# Designing a minibinder against an archaeal PIN domain

A tyrosine, with a phenylalanine beside it, marks a largely helical site on this PIN domain-containing protein from Archaea. The binder is a 77-residue minibinder, and each candidate is made from the current lead and compared with it. All structures and binding effects here are computer predictions, not measurements.

Target sequence: MGMVMSSQAYIIDPTVLLLYFIGNEDAKTVVENIIEEHAYGYILEPMLVELFQKMVEYFGYTVASSRLEAIKNSNIRLINVDFELIRDAGRIKASNPSMPMVYAYMIALAKKFNATIVTADTRFRVSNINIKIEYINIE

Starting binder: MKLKKLTKKERKILEKEAKKSPYPIEYLEIIALYKILKFIKSGKKVSEEQKEFLSFHAKENPKLVKIILKIVEKEIK

## 1. Leu28Ala and Glu29Pro

Problem: What do Leu28Ala and Glu29Pro do in the binder's second helix?

Solution: The pair is predicted to be strongly deleterious, and no reliable bound structure emerges. In the current lead, Leu28 nestles among target Tyr20, Phe21, Ile35 and Ile71, while Glu29 forms a salt bridge with target Arg67. Alanine offers less hydrophobic surface, and proline removes the charge and restricts the backbone, so either could be responsible.

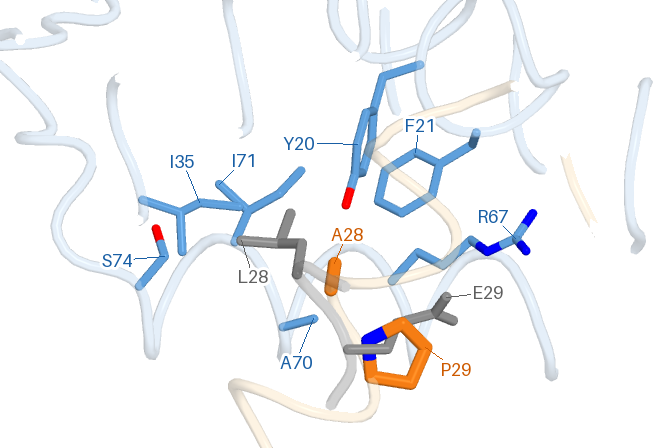
Leu28Ala and Glu29Pro are overlaid on the earlier pose near target Tyr20, Phe21, Ile35 and Arg67, with old side chains gray, new ones orange and target residues blue. Dashes in these pictures mark polar contacts in a single prediction; a bond that most other predictions lack is treated as absent in the text.

## 2. Arg11Met and Ser47Ala

Problem: How does the binder fare with Arg11Met in its first helix and Ser47Ala in a loop?

Solution: Predicted binding is weaker, and the candidate's placement is uncertain. Arg11 makes salt bridges with target Glu32 and Glu36, which neutral methionine cannot. Ser47 only grazes target Glu69, making the lost arginine the likelier cause.

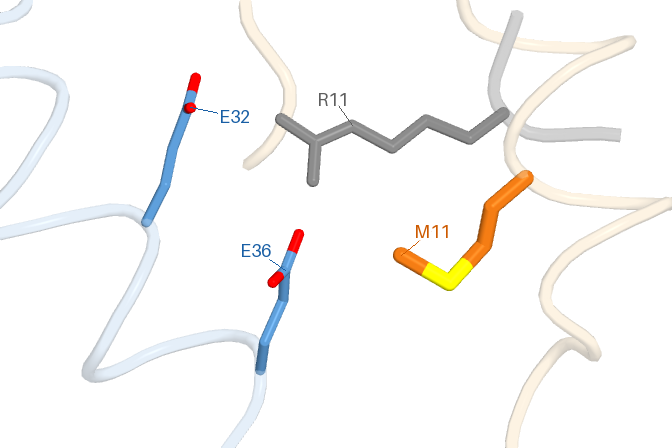
Arg11Met is shown with target Glu32 and Glu36.

## 3. Glu26Ser

Problem: What follows from Glu26Ser, in the loop before the second helix?

Solution: The candidate is predicted to bind more tightly and becomes the current lead. Serine keeps the contacts with target Tyr20 and Phe21 but gives up a salt bridge to target Lys28. A small, uncharged residue may suit these rings well enough to outweigh that loss.

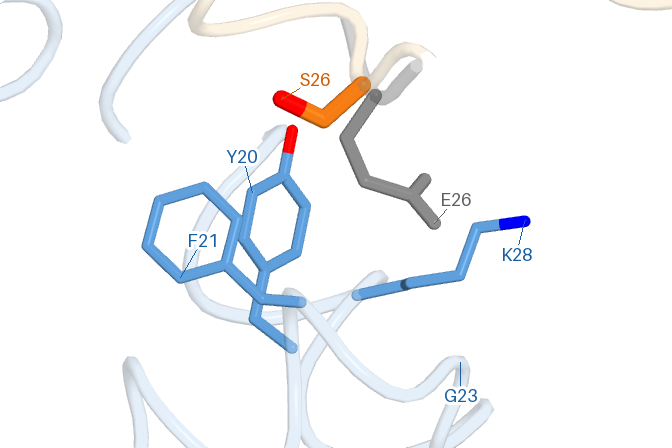
Glu26Ser is shown with target Tyr20, Phe21 and Lys28.

## 4. His57Arg

Problem: How does His57Arg affect the third helix's interface?

Solution: It is predicted to be neutral and is not kept. Arginine preserves the hydrogen bond to target Ser66, but brings a positive charge near target Arg67, and binder Leu28 loses contact with target Phe21. Neither apparent drawback makes an appreciable difference.

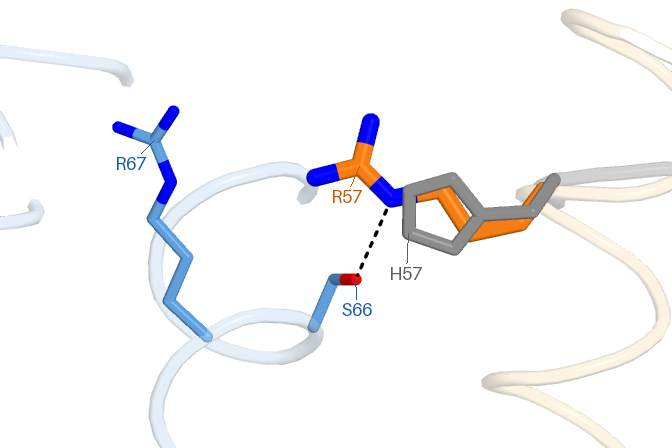
His57Arg is shown with target Ser66 and Arg67.

## 5. Ile31Arg

Problem: What is the effect of Ile31Arg in the second helix?

Solution: The modelled interface improves, and Arg31 joins the current lead. Both residues lie against target Ile35, which arginine can do through the hydrocarbon part of its side chain. No new contact explains the gain.

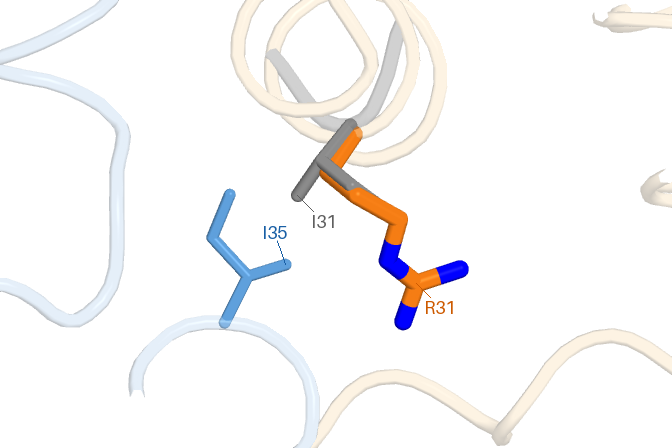
Ile31Arg is shown with target Ile35.

## 6. Lys5Glu and Arg11Tyr

Problem: What happens with Lys5Glu in the opening loop and Arg11Tyr in the first helix?

Solution: This candidate is predicted to bind more weakly and is set aside. Lys5 only brushes target Glu36 and Glu37, whereas Glu5 puts a negative charge near target Glu36. Tyr11 loses both of arginine's salt bridges and scarcely reaches target Glu32. Both replacements plausibly worsen the match to this acidic patch.

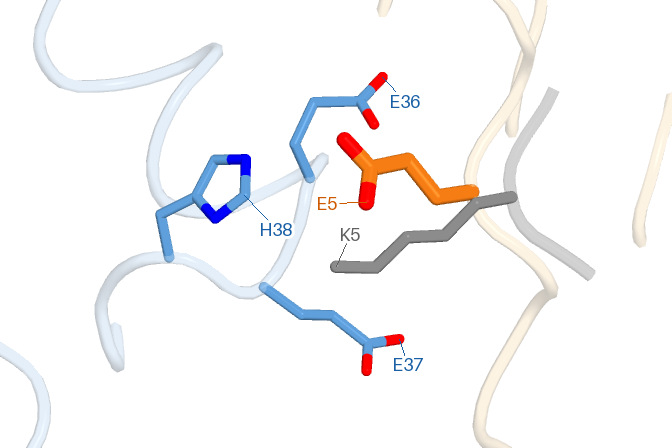
Lys5Glu is shown with target Glu36, Glu37 and His38.

## 7. Lys19Leu

Problem: Does Lys19Leu, in the first helix, alter predicted binding?

Solution: The replacement is predicted to be neutral, so the current lead stands. Neither side chain makes lasting contact with the target, which probably leaves leucine's hydrophobic surface with nothing to contribute.

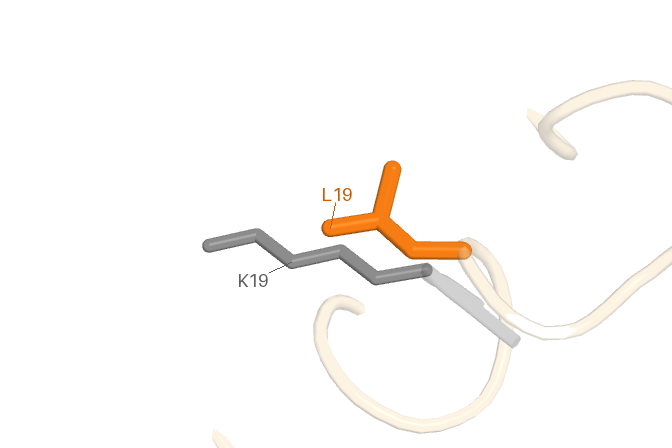
Lys19Leu is shown with no target residue close enough to draw.

## 8. Lys5Arg and Glu29Met

Problem: What comes of combining Lys5Arg with Glu29Met?

Solution: The modelled interface deteriorates, and the pair is dropped. Arg5 gains a hydrogen bond to the backbone of target Glu36, and binder Lys2 and Gln50 pick up contacts with target Glu37 and Asn73, respectively. However, Met29 trades the salt bridge with target Arg67 for contact with target Ala70. A nonpolar side chain may suit this polar neighborhood poorly, though its effect is not isolated.

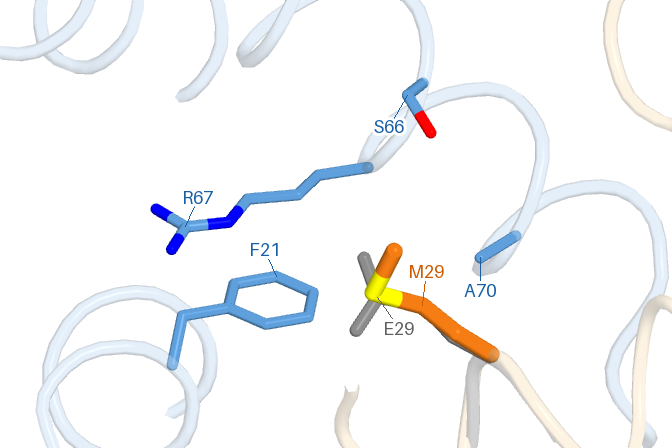
Glu29Met is shown with target Phe21, Ser66, Arg67 and Ala70.

## 9. Tyr27Met and Gln50Asn

Problem: What do Tyr27Met in the second helix and Gln50Asn in the third do together?

Solution: Predicted binding is much weaker. Tyr27 rests against target Ile35 and Glu36 and hydrogen-bonds to the latter. Methionine loses these contacts and meets target Glu32 instead, keeping the backbone hydrogen bond to target Tyr20.

Asn50 preserves glutamine's hydrogen bond to target Asn73, a residue that gains a backbone hydrogen bond from binder Lys35 but loses contact with binder Ile36. The missing tyrosine ring and hydroxyl seem the likelier cause of the decline.

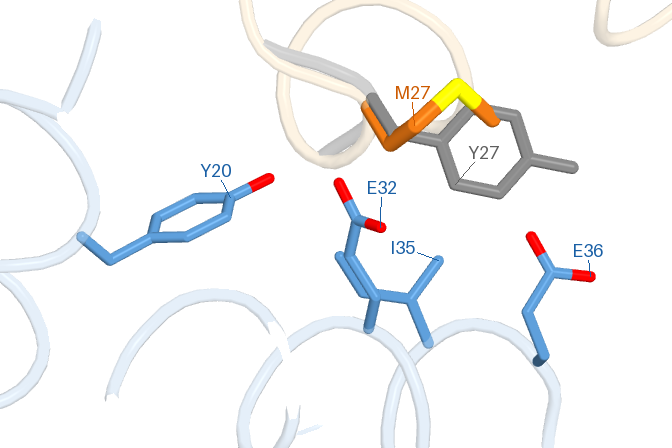
Tyr27Met is shown with target Tyr20, Glu32, Ile35 and Glu36.

## 10. Glu29Gln and Phe56Gln

Problem: How does the binder respond to Glu29Gln with Phe56Gln in the third helix?

Solution: Predicted binding is about the same, and neither replacement is kept. Gln29 exchanges the salt bridge with target Arg67 for a hydrogen bond to target Ser66 and contact with target Ala70. Gln56 still meets target Thr62 but no longer Ser66. The salt bridge thus appears dispensable here, perhaps because another polar contact compensates.

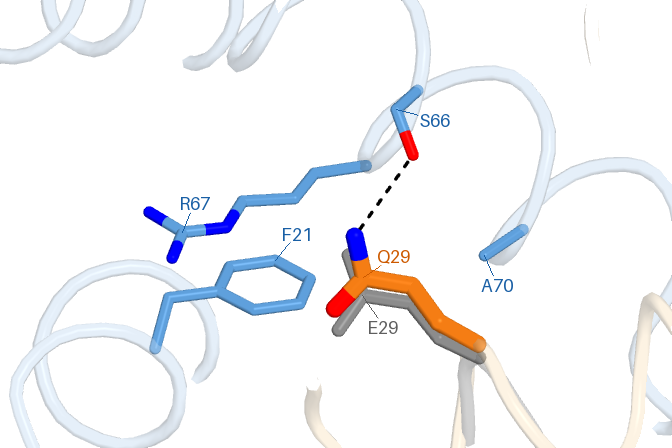
Glu29Gln is shown with target Ser66, Arg67 and Ala70.

## 11. Ile36Asn

Problem: What does Ile36Asn do in the second helix?

Solution: It is predicted to be deleterious. Isoleucine presses against target Asn73, while asparagine hardly reaches it and forms no hydrogen bond in return. Even beside a polar target residue, close nonpolar packing seems more useful at this position.

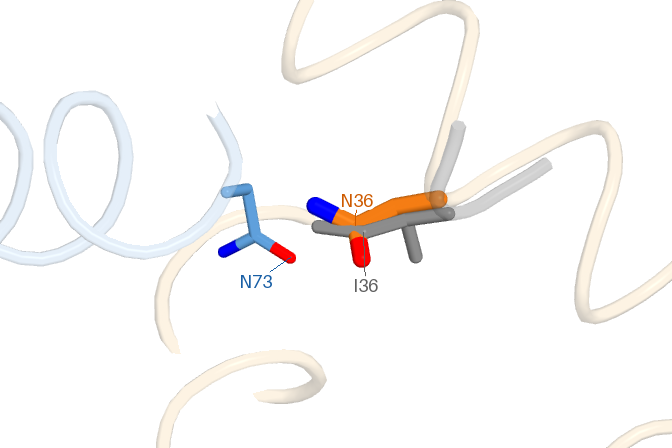
Ile36Asn is shown with target Asn73.

## 12. Tyr23Arg and Glu49Lys

Problem: What results from Tyr23Arg in a loop and Glu49Lys in the third helix?

Solution: The pair is predicted to be beneficial, and both replacements are carried forward. Arg23 retains tyrosine's contact with target Val63 and also lies along target Arg67, despite their like charges. Position 49 only skims target Glu69 before and after, though lysine is the better charge match. Added packing or longer-range attraction could explain the gain.

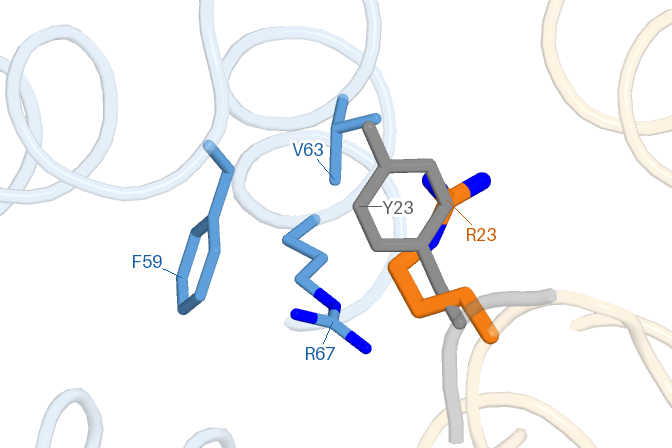
Tyr23Arg is shown with target Phe59, Val63 and Arg67.

## 13. Phe39Met and His57Met

Problem: What is the effect of Phe39Met in the second helix with His57Met in the third?

Solution: Predicted binding is stronger, and both methionines enter the current lead. Position 39 has no persistent target contact either way, and Met57, like His57 by this stage, is only marginally in touch with target Ser66. Binder Leu28 gains contact with target Ile71, hinting at a small shift in fit, but the replaced residues' own contacts offer no explanation.

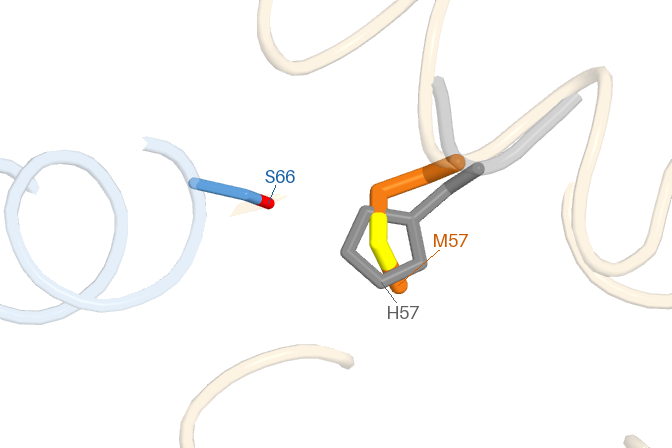
His57Met is shown with target Ser66.

## 14. Ser26Leu and Lys35Ser

Problem: How does the candidate with Ser26Leu and Lys35Ser compare?

Solution: It is predicted to bind more weakly and is not kept. Leu26 meets target Tyr20 and Phe21 just as serine does, and binder Glu29 gains contact with target Phe21. Short Ser35 loses most of lysine's contact with target Asn73. That loss or extra bulk at position 26 could be the cause.

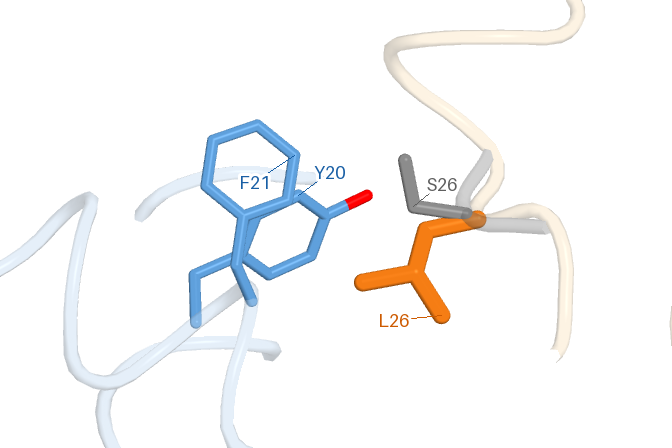
Ser26Leu is shown with target Tyr20 and Phe21.

## 15. Ala32Phe and Phe56Ile

Problem: What follows from Ala32Phe in the second helix together with Phe56Ile?

Solution: The modelled interface deteriorates sharply. Phe32 adds target Glu69 to alanine's contacts with target Ala70 and Asn73, while Ile56 keeps target Thr62 but loses Ser66. Binder Lys5, Glu29 and Lys49 gain contacts, but binder Lys35 and Ile36 lose target Asn73, and binder Phe53 loses target Glu69.

The large ring at position 32 may wedge its neighbors away from the target. It is the likelier cause, since Gln56 also loses target Ser66 in a candidate predicted to be neutral.

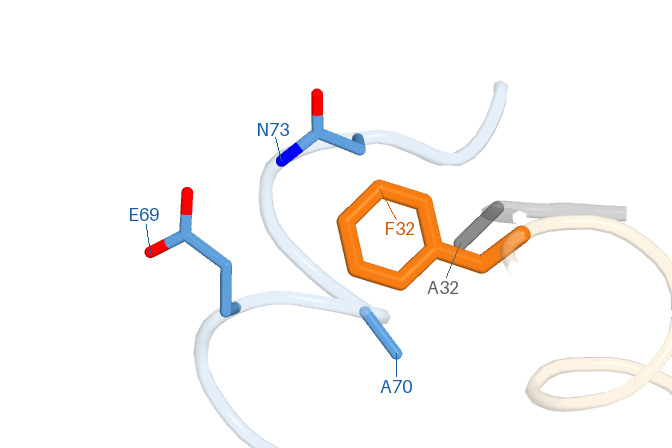
Ala32Phe is shown with target Glu69, Ala70 and Asn73.

## 16. Ser26Ile

Problem: What does Ser26Ile do on its own?

Solution: The replacement is predicted to be deleterious, so serine stays. Isoleucine still meets target Tyr20 and Phe21, but binder Tyr27 loses its backbone hydrogen bond to target Tyr20. Binder Leu28 gains target Phe21 while losing Ala70 and Ser74. The branched side chain probably displaces the start of the helix, consistent with serine also faring better than glutamate and the leucine candidate.

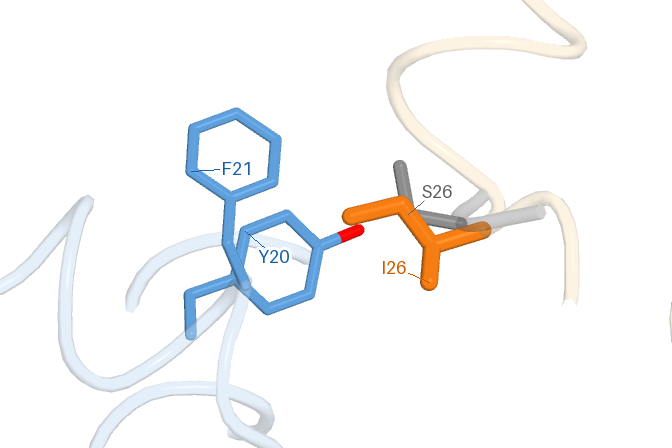
Ser26Ile is shown with target Tyr20 and Phe21.

## What this target wants from a binder

The best design is candidate 13, carrying Tyr23Arg, Glu26Ser, Ile31Arg, Phe39Met, Glu49Lys and His57Met. Its modelled interface is confident, and it is predicted to bind much more tightly than the starting binder.

Final binder: MKLKKLTKKERKILEKEAKKSPRPISYLEIRALYKILKMIKSGKKVSEKQKEFLSFMAKENPKLVKIILKIVEKEIK

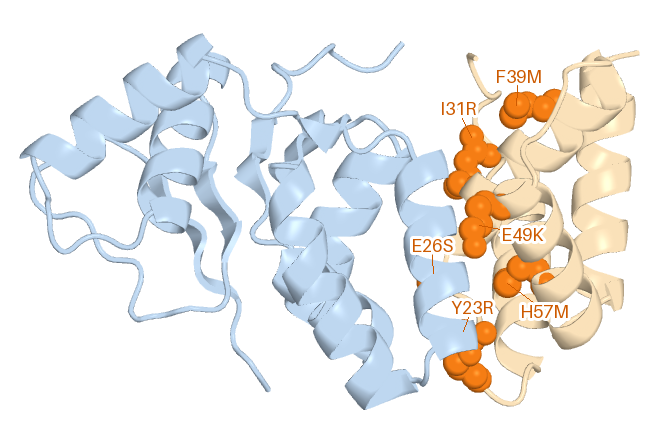
The final complex shows the target in pale blue, the binder in pale orange and side chains that differ from the start as orange spheres.

The predictions favor an interface centered on binder positions 26 to 28. Small Ser26 sits by target Tyr20 and Phe21, and the backbones of Tyr27 and Leu28 hydrogen-bond to target Tyr20. Tyr27 offers a ring and hydroxyl to target Ile35 and Glu36, while Leu28 supplies hydrophobic bulk between target Tyr20, Ile35 and Ile71.

Around this center, they favor positive Arg11 facing target Glu32 and Glu36, a polar residue at 29, long Arg31 beside target Ile35, and small Ala32 against target Ala70. Binder Lys35, Ile36 and Gln50 surround target Asn73, while binder Arg23, Phe53 and Phe56 cover the target helix from Thr62 to Ala70.

The predictions argue against bulk at binder positions 26 and 32, shrinking Leu28 or Lys35, replacing Arg11 or Tyr27, a negative charge at 5, proline or methionine at 29, and asparagine at 36. Only the cautions at positions 26 and 36 rest on single replacements; the others are inferred from pairs.